Client: How does a nanobody grip a surface where greasy side chains lie among polar and charged ones? My target is a DUF3509 domain-containing protein from Halopseudomonas.

The target sequence is: MIRLTAVSQQLLAHQLKSPGSFLTVLQRHTGERIRALLTTERQGDRISLTLRAHGTVNSTSLPAKQAETTLKRRAQRWIEDCANGRLECAA

The starting nanobody is: EVQLVESGGGLVQPGGSLTLSCAASGFTLSSYNMAWYRQAPGKKRELVAYINSGGNPFYMKSVKGRFTISRDNAKNSVYLQMNSLRAEDTAVYYCAAFSLTEPNPYWGQGTLVTVSS

Computed backbone of the complex, before any changes:
């Protein structure tokens, strides 16, 4: 089970409002930390997300017009799906 | 040899200001995400502020509005302007450099900030 750290969840909220690229940190239940590059970009009424981890690149697009807490929760779920190798990452 | 060297720490009264500097040698900062961390006695090291390679800053809630992180890639340096200092800001402050291509961040040795009457 791989989850965003609490700090990276706060960073995600910032990055959804101020698009750009940041190194983000995930953590295995064992305590091991995993770094990935998260890029966000506003594209009209959508926000694109690209997650670059060692050897993989995944992208998605979310509607920008939604509550900030909903947008963050959906983005976090997608990031964690990608880190855990779930099929939802590819959607 | 890769080094990060912090400077600018010292003793300051509550409400005062300090500027911390972090100079990099042996590598070029321009592609790195840079951070300031701090560690108070008996506590875990915690993030203070983060700035990506493009200059976009992020602050922890405890310092937002009081601290400003900046970078000067031409001088291969990162700065932390600390205003409205409080006793709880007393800590050793560390500069750190992160990249996607290297598994371990670079760390400085730290500079002490003491906020006391």
């Amino acid at each position: 089970m791989i989850r965003l750290t609490a700090v990276s969840q706060q960073l995600l909220a910032h990055q959804l409002k101020s698009p750009g690229s940041f190194l983000t940190v995930l953590q295995r239940h064992t305590g091991e930390r995993i770094r990935a590059l998260l890029t966000t970009e506003r594209q009209g009424d959508r926000i694109s997300l690209t997650l670059r981890a060692h050897g993989t690149v995944n992208s998605t697009s979310l509607p920008a017009k939604q509550a900030e807490t909903t947008l963050k929760r959906r983005a976090q779920r997608w990031i964690e799906d990608c880190a855990n190798g779930r099929l939802e990452c590819a959607a | 040899e890769v080094q990060l060297v912090e400077s600018g720490g010292g003793l300051v009264q509550p409400g005062g200001s300090l500027t911390l500097s972090c100079a990099a040698s042996g590598f070029t900062l321009s592609s790195y995400n840079m951070a300031w961390y701090r560690q108070a006695p008996g506590k875990k090291r915690e993030l203070v502020a983060y700035i990506n390679s493009g200059g976009n800053p992020f602050y922890m809630k405890s310092v937002k509005g009081r601290f400003t992180i900046s970078r000067d890639n031409a001088k291969n340096s990162v700065y932390l302007q600390m205003n409205s200092l409080r006793a709880e800001d007393t800590a050793v402050y560390y500069c750190a450099a992160f990249s996607l291509t290297e598994p371990n961040p670079y760390w400085g040795q730290g500079t002490l900030v003491t906020v006391s009457s």

Consultant: It has to cover hydrophobic patches on helix and strands while leaving nearby polar groups with partners or access to water. All structures and binding changes here come from computation, not experiment. Numbering runs sequentially along each chain, without an antibody scheme.

Client: What does N33A in the binder's CDR1 do?

Consultant: It makes a poorer predicted binder. N33 rests against target L23, and with alanine no reliable pose emerges, so lost packing is only a possible cause.

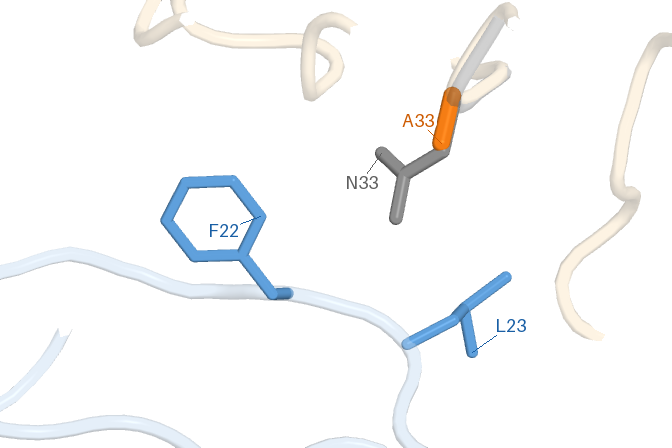
N33A laid onto the earlier pose near target F22 and L23, with the old side chain gray, the new one orange and target residues blue. Only one of the repeated predictions is pictured each time, with dashes for its possible hydrogen bonds; the text follows the consensus of the predictions, so the two can differ.

Client: And F58L in CDR2?

Consultant: This candidate is also a poorer predicted binder. The ring lies across the target's helical Q10, L11 and H14. Leucine may cover them less well, but its pose is too uncertain to tell.

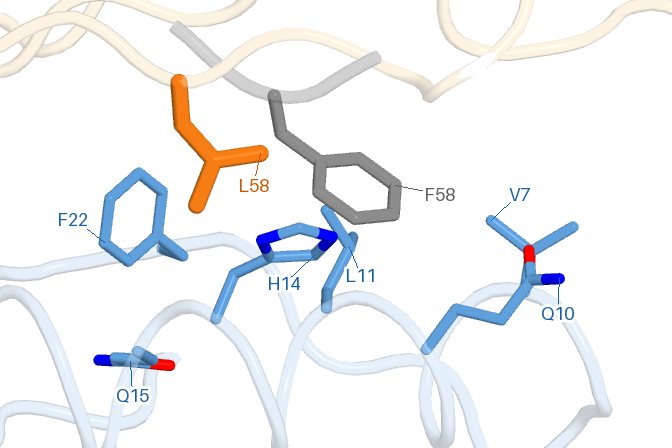
F58L beside target Q10, L11 and H14.

Client: What about N56S in the same loop?

Consultant: A poorer predicted binder results, so the start remains the baseline. N56 touches target F22 and hydrogen-bonds to H14 and to both side chain and backbone of S18. The shorter serine probably cannot span that network, though there is no dependable pose to check.

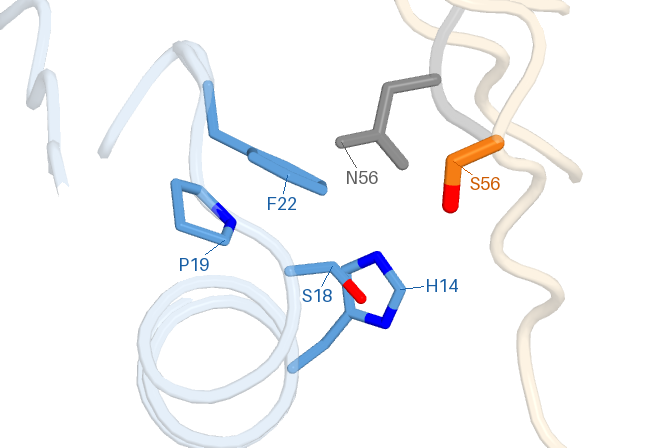
N56S near target H14, S18, P19 and F22.

Client: Suppose Y50T in CDR2 comes with P103I in CDR3?

Consultant: The pair gives a better predicted binder and becomes the baseline. Threonine keeps tyrosine's contact with target F22 but gives up L11. Proline's backbone hydrogen bond to target R35 gives way to isoleucine packing against A36, L37, A53 and H54.

The nanobody also shifts. Its N33 now meets target G20 and S21, its N52 and N56 lose hydrogen bonds, and its K44 nears the like-charged target R33. Added hydrophobic packing may outweigh those costs, but neither edit can be credited alone.

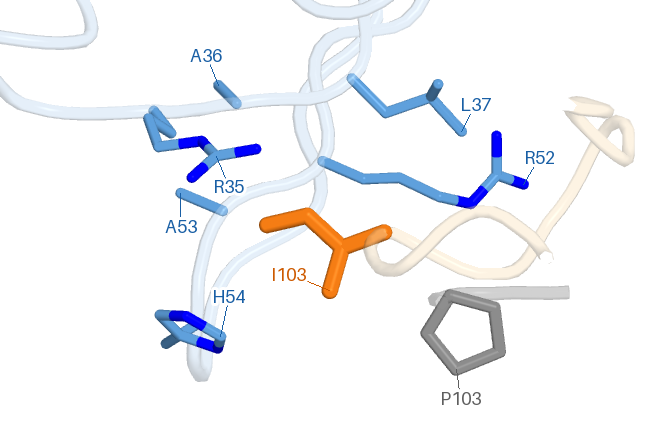
P103I, with the old binder laid onto the new pose, near target R35, A36, L37, A53 and H54.

Client: How do F98Y and L100R, both in CDR3, fare?

Consultant: They yield a better predicted binder, and both carry forward. Either ring at 98 sits against target F22 and L23. Arginine retains leucine's backbone hydrogen bond to target R52, adds one to T39 and forms a salt bridge with E41. That charge pairing plausibly helps, although this candidate doesn't separate the edits.

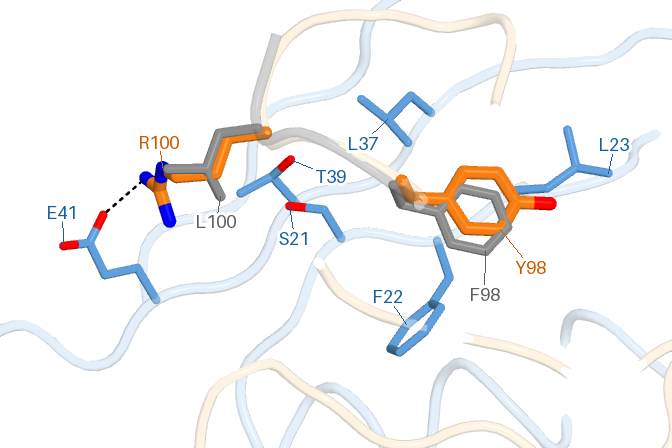
L100R and F98Y with target F22, L23, T39 and E41.

Client: What if N33A and F58L are combined on this baseline?

Consultant: The combination is a poorer predicted binder. Alanine keeps target F22 but loses G20 and S21, while leucine keeps Q10 and L11 but loses H14. Binder N56 gains a hydrogen bond to target S18, and binder N52 loses one to the backbone of P19. Both smaller side chains seem to leave surface uncovered.

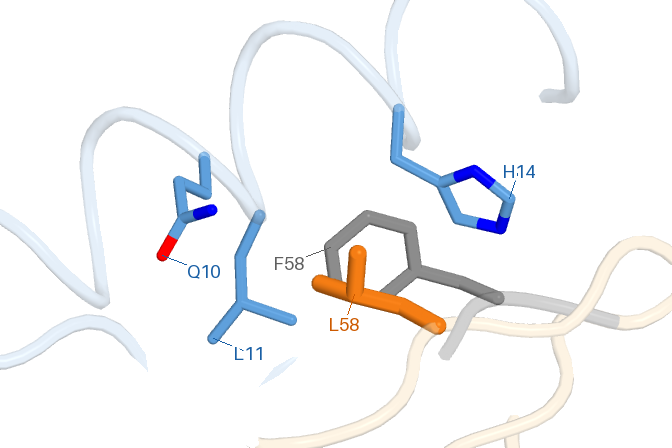
F58L against target Q10, L11 and H14.

Client: And N33A alone here?

Consultant: That is a far poorer predicted binder. Contact with target G20 and S21 again disappears, suggesting that a methyl group is too short to follow this strand. The contacts don't explain why it fares worse than the pair.

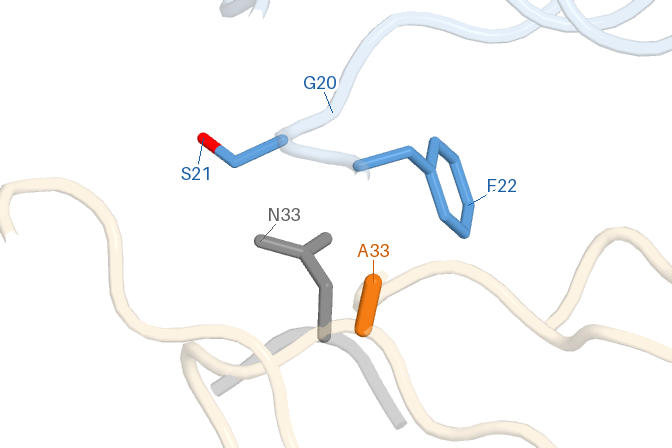
N33A beside target G20, S21 and F22.

Client: What happens with the reversal Y98F?

Consultant: It produces a better predicted binder, which is the new baseline. Both rings contact target F22 and L23, so perhaps the hydroxyl is awkward in these nonpolar surroundings. With phenylalanine restored, the gain over the Y50T and P103I design belongs to L100R.

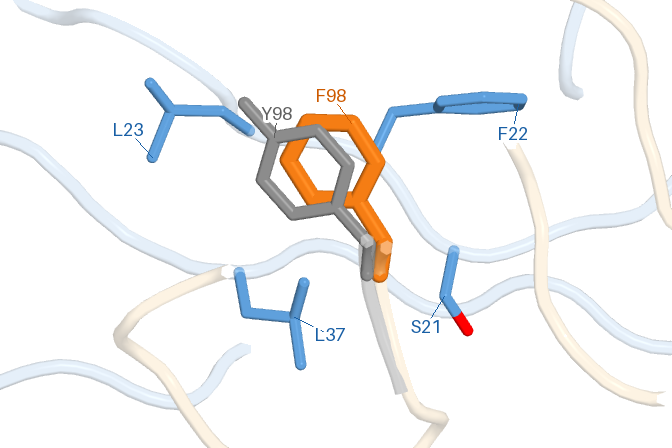
Y98F near target F22, L23 and L37.

Client: With F98 back, how does N33A do?

Consultant: The candidate is a far poorer predicted binder. Of target G20, S21 and F22, alanine reaches only F22. A new contact between binder I103 and target R52 apparently doesn't compensate.

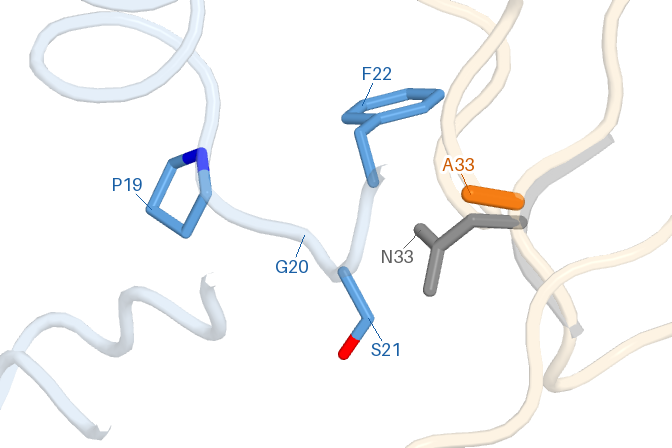
N33A with target P19, G20, S21 and F22.

Client: What about N104D in CDR3?

Consultant: As a predicted binder it is about level, and the baseline keeps N104. Neither residue makes lasting contact with the target, which may be why the added charge matters little.

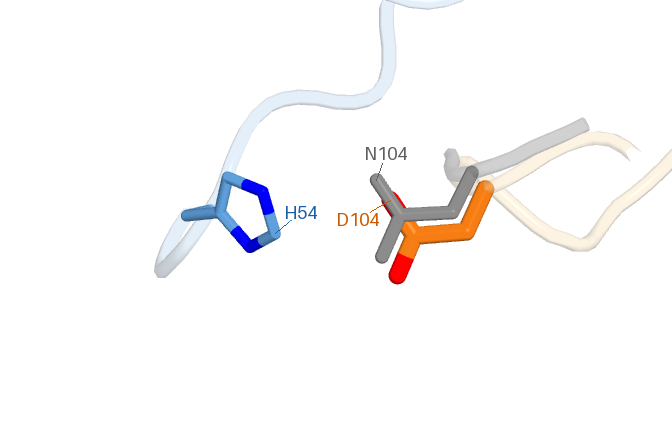
N104D and target H54.

Client: How does the F98 baseline respond to N33A plus F58L?

Consultant: It becomes a far poorer predicted binder. Alanine loses target G20 and S21, and this time leucine holds L11 and H14 but drops Q10. Binder T101 also leaves target R52. New contacts from binder N52 to target S18 and from binder I103 to R35 don't appear to make up the loss.

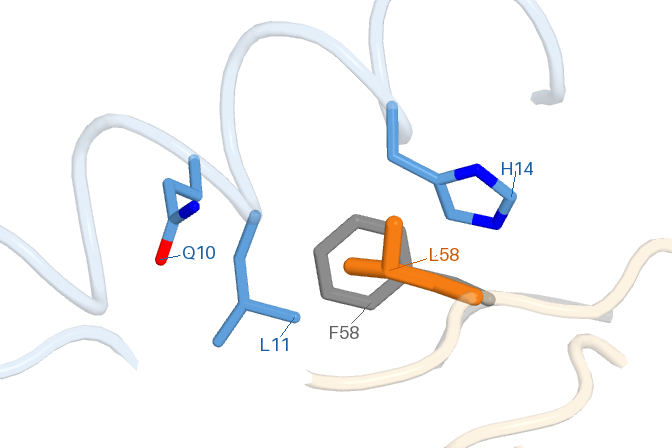
F58L alongside target Q10, L11 and H14.

Client: And P57L in CDR2 with E102V in CDR3?

Consultant: Together they make a far poorer predicted binder. Proline only grazes target H14, whereas leucine makes a backbone hydrogen bond to it, and either residue at 102 just skims target L37. Binder N33 and K44 even gain contacts, so the interface doesn't explain the drop. Losing proline's rigidity could matter, but neither edit is tested alone.

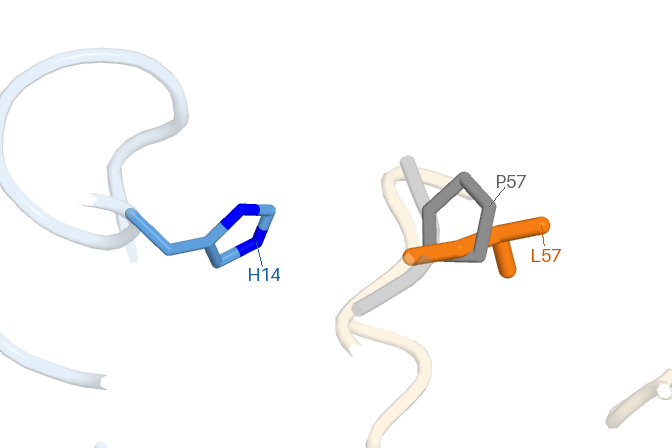
P57L next to target H14.

Client: What does F98I do in CDR3?

Consultant: It gives a comparable predicted binder, so F98 stays. Isoleucine keeps target F22 and lets go of L23, which binder P105 picks up, while binder N33 gains a hydrogen bond to the backbone of target S21. Nonpolar bulk seems to suffice here without a ring.

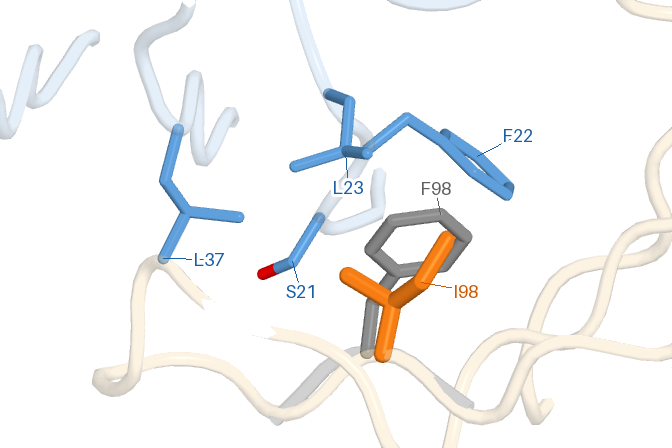
F98I among target S21, F22, L23 and L37.

Client: How does N56S fare on the present baseline?

Consultant: Here it is a better predicted binder, and the edit is kept. In the shifted pose, asparagine no longer has its original hydrogen bonds and merely leans on target S18. Serine hydrogen-bonds to S18, so the edit that probably broke a network earlier now supplies a bond.

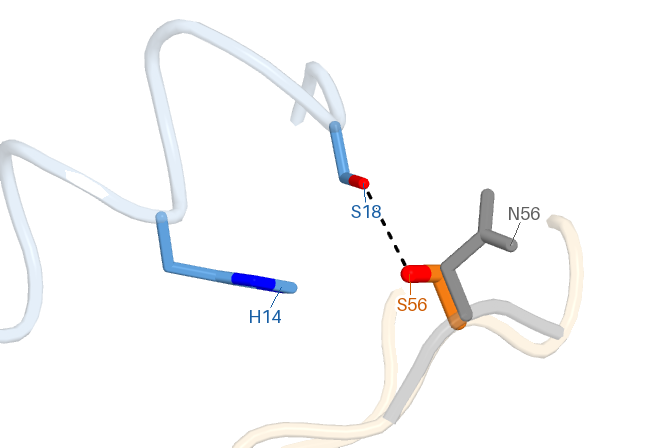
N56S beside target H14 and S18.

Client: What about F98Y with N104D?

Consultant: That candidate is a poorer predicted binder. Aspartate forms a salt bridge with target R35 where asparagine had no steady partner, but tyrosine touches only F22 and L23, losing the contact that phenylalanine now has with L37. Binder N33 trades packing for a hydrogen bond, I103 gains packing, and N52 loses its bond to target P19. An unfavorable hydroxyl would fit the Y98F result, though both edits are present.

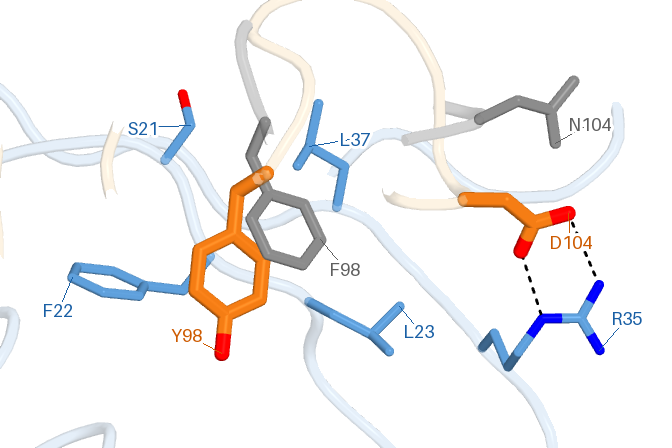
F98Y and N104D with target F22, L23, R35 and L37.

Client: And F58L by itself, with S56 in place?

Consultant: The outcome is a far poorer predicted binder. Leucine still touches target Q10, L11 and H14, but the binder's framework L47 comes away from V7. The broad, flat ring may seat the nanobody on the helix in a way that a branched chain cannot.

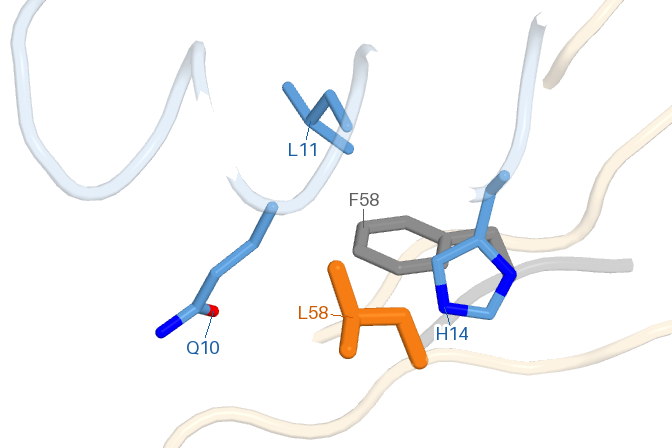
F58L facing target Q10, L11 and H14.

Client: Which design comes out best overall?

Consultant: The one carrying Y50T, N56S, L100R and P103I. It is a far better predicted binder than the start, with moderate confidence in its modelled interface.

Its sequence is: EVQLVESGGGLVQPGGSLTLSCAASGFTLSSYNMAWYRQAPGKKRELVATINSGGSPFYMKSVKGRFTISRDNAKNSVYLQMNSLRAEDTAVYYCAAFSRTEINPYWGQGTLVTVSS

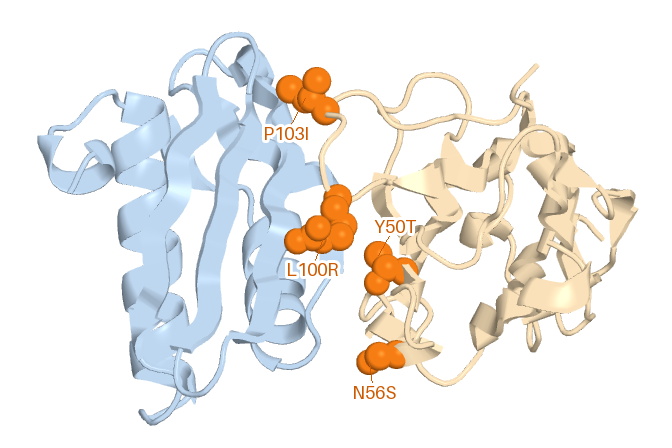
The final complex, with the target pale blue, the binder pale orange and the side chains from Y50T, N56S, L100R and P103I as orange spheres.

Client: So what does this target want from a binder?

Consultant: The predictions favor phenylalanine at binder position 58 against the target helix at Q10, L11 and H14, and asparagine at 33 along target G20, S21 and F22. Position 98 suits a nonpolar side chain, phenylalanine or isoleucine, beside target F22, and position 100 suits arginine paired with target E41. Threonine at 50 and isoleucine at 103 are favored as a pair, and in the resulting pose serine at 56 is preferred, bonding to target S18.

They argue against alanine at 33, leucine at 58, tyrosine at 98 and the combination of P57L with E102V, and they show no benefit from a negative charge at 104.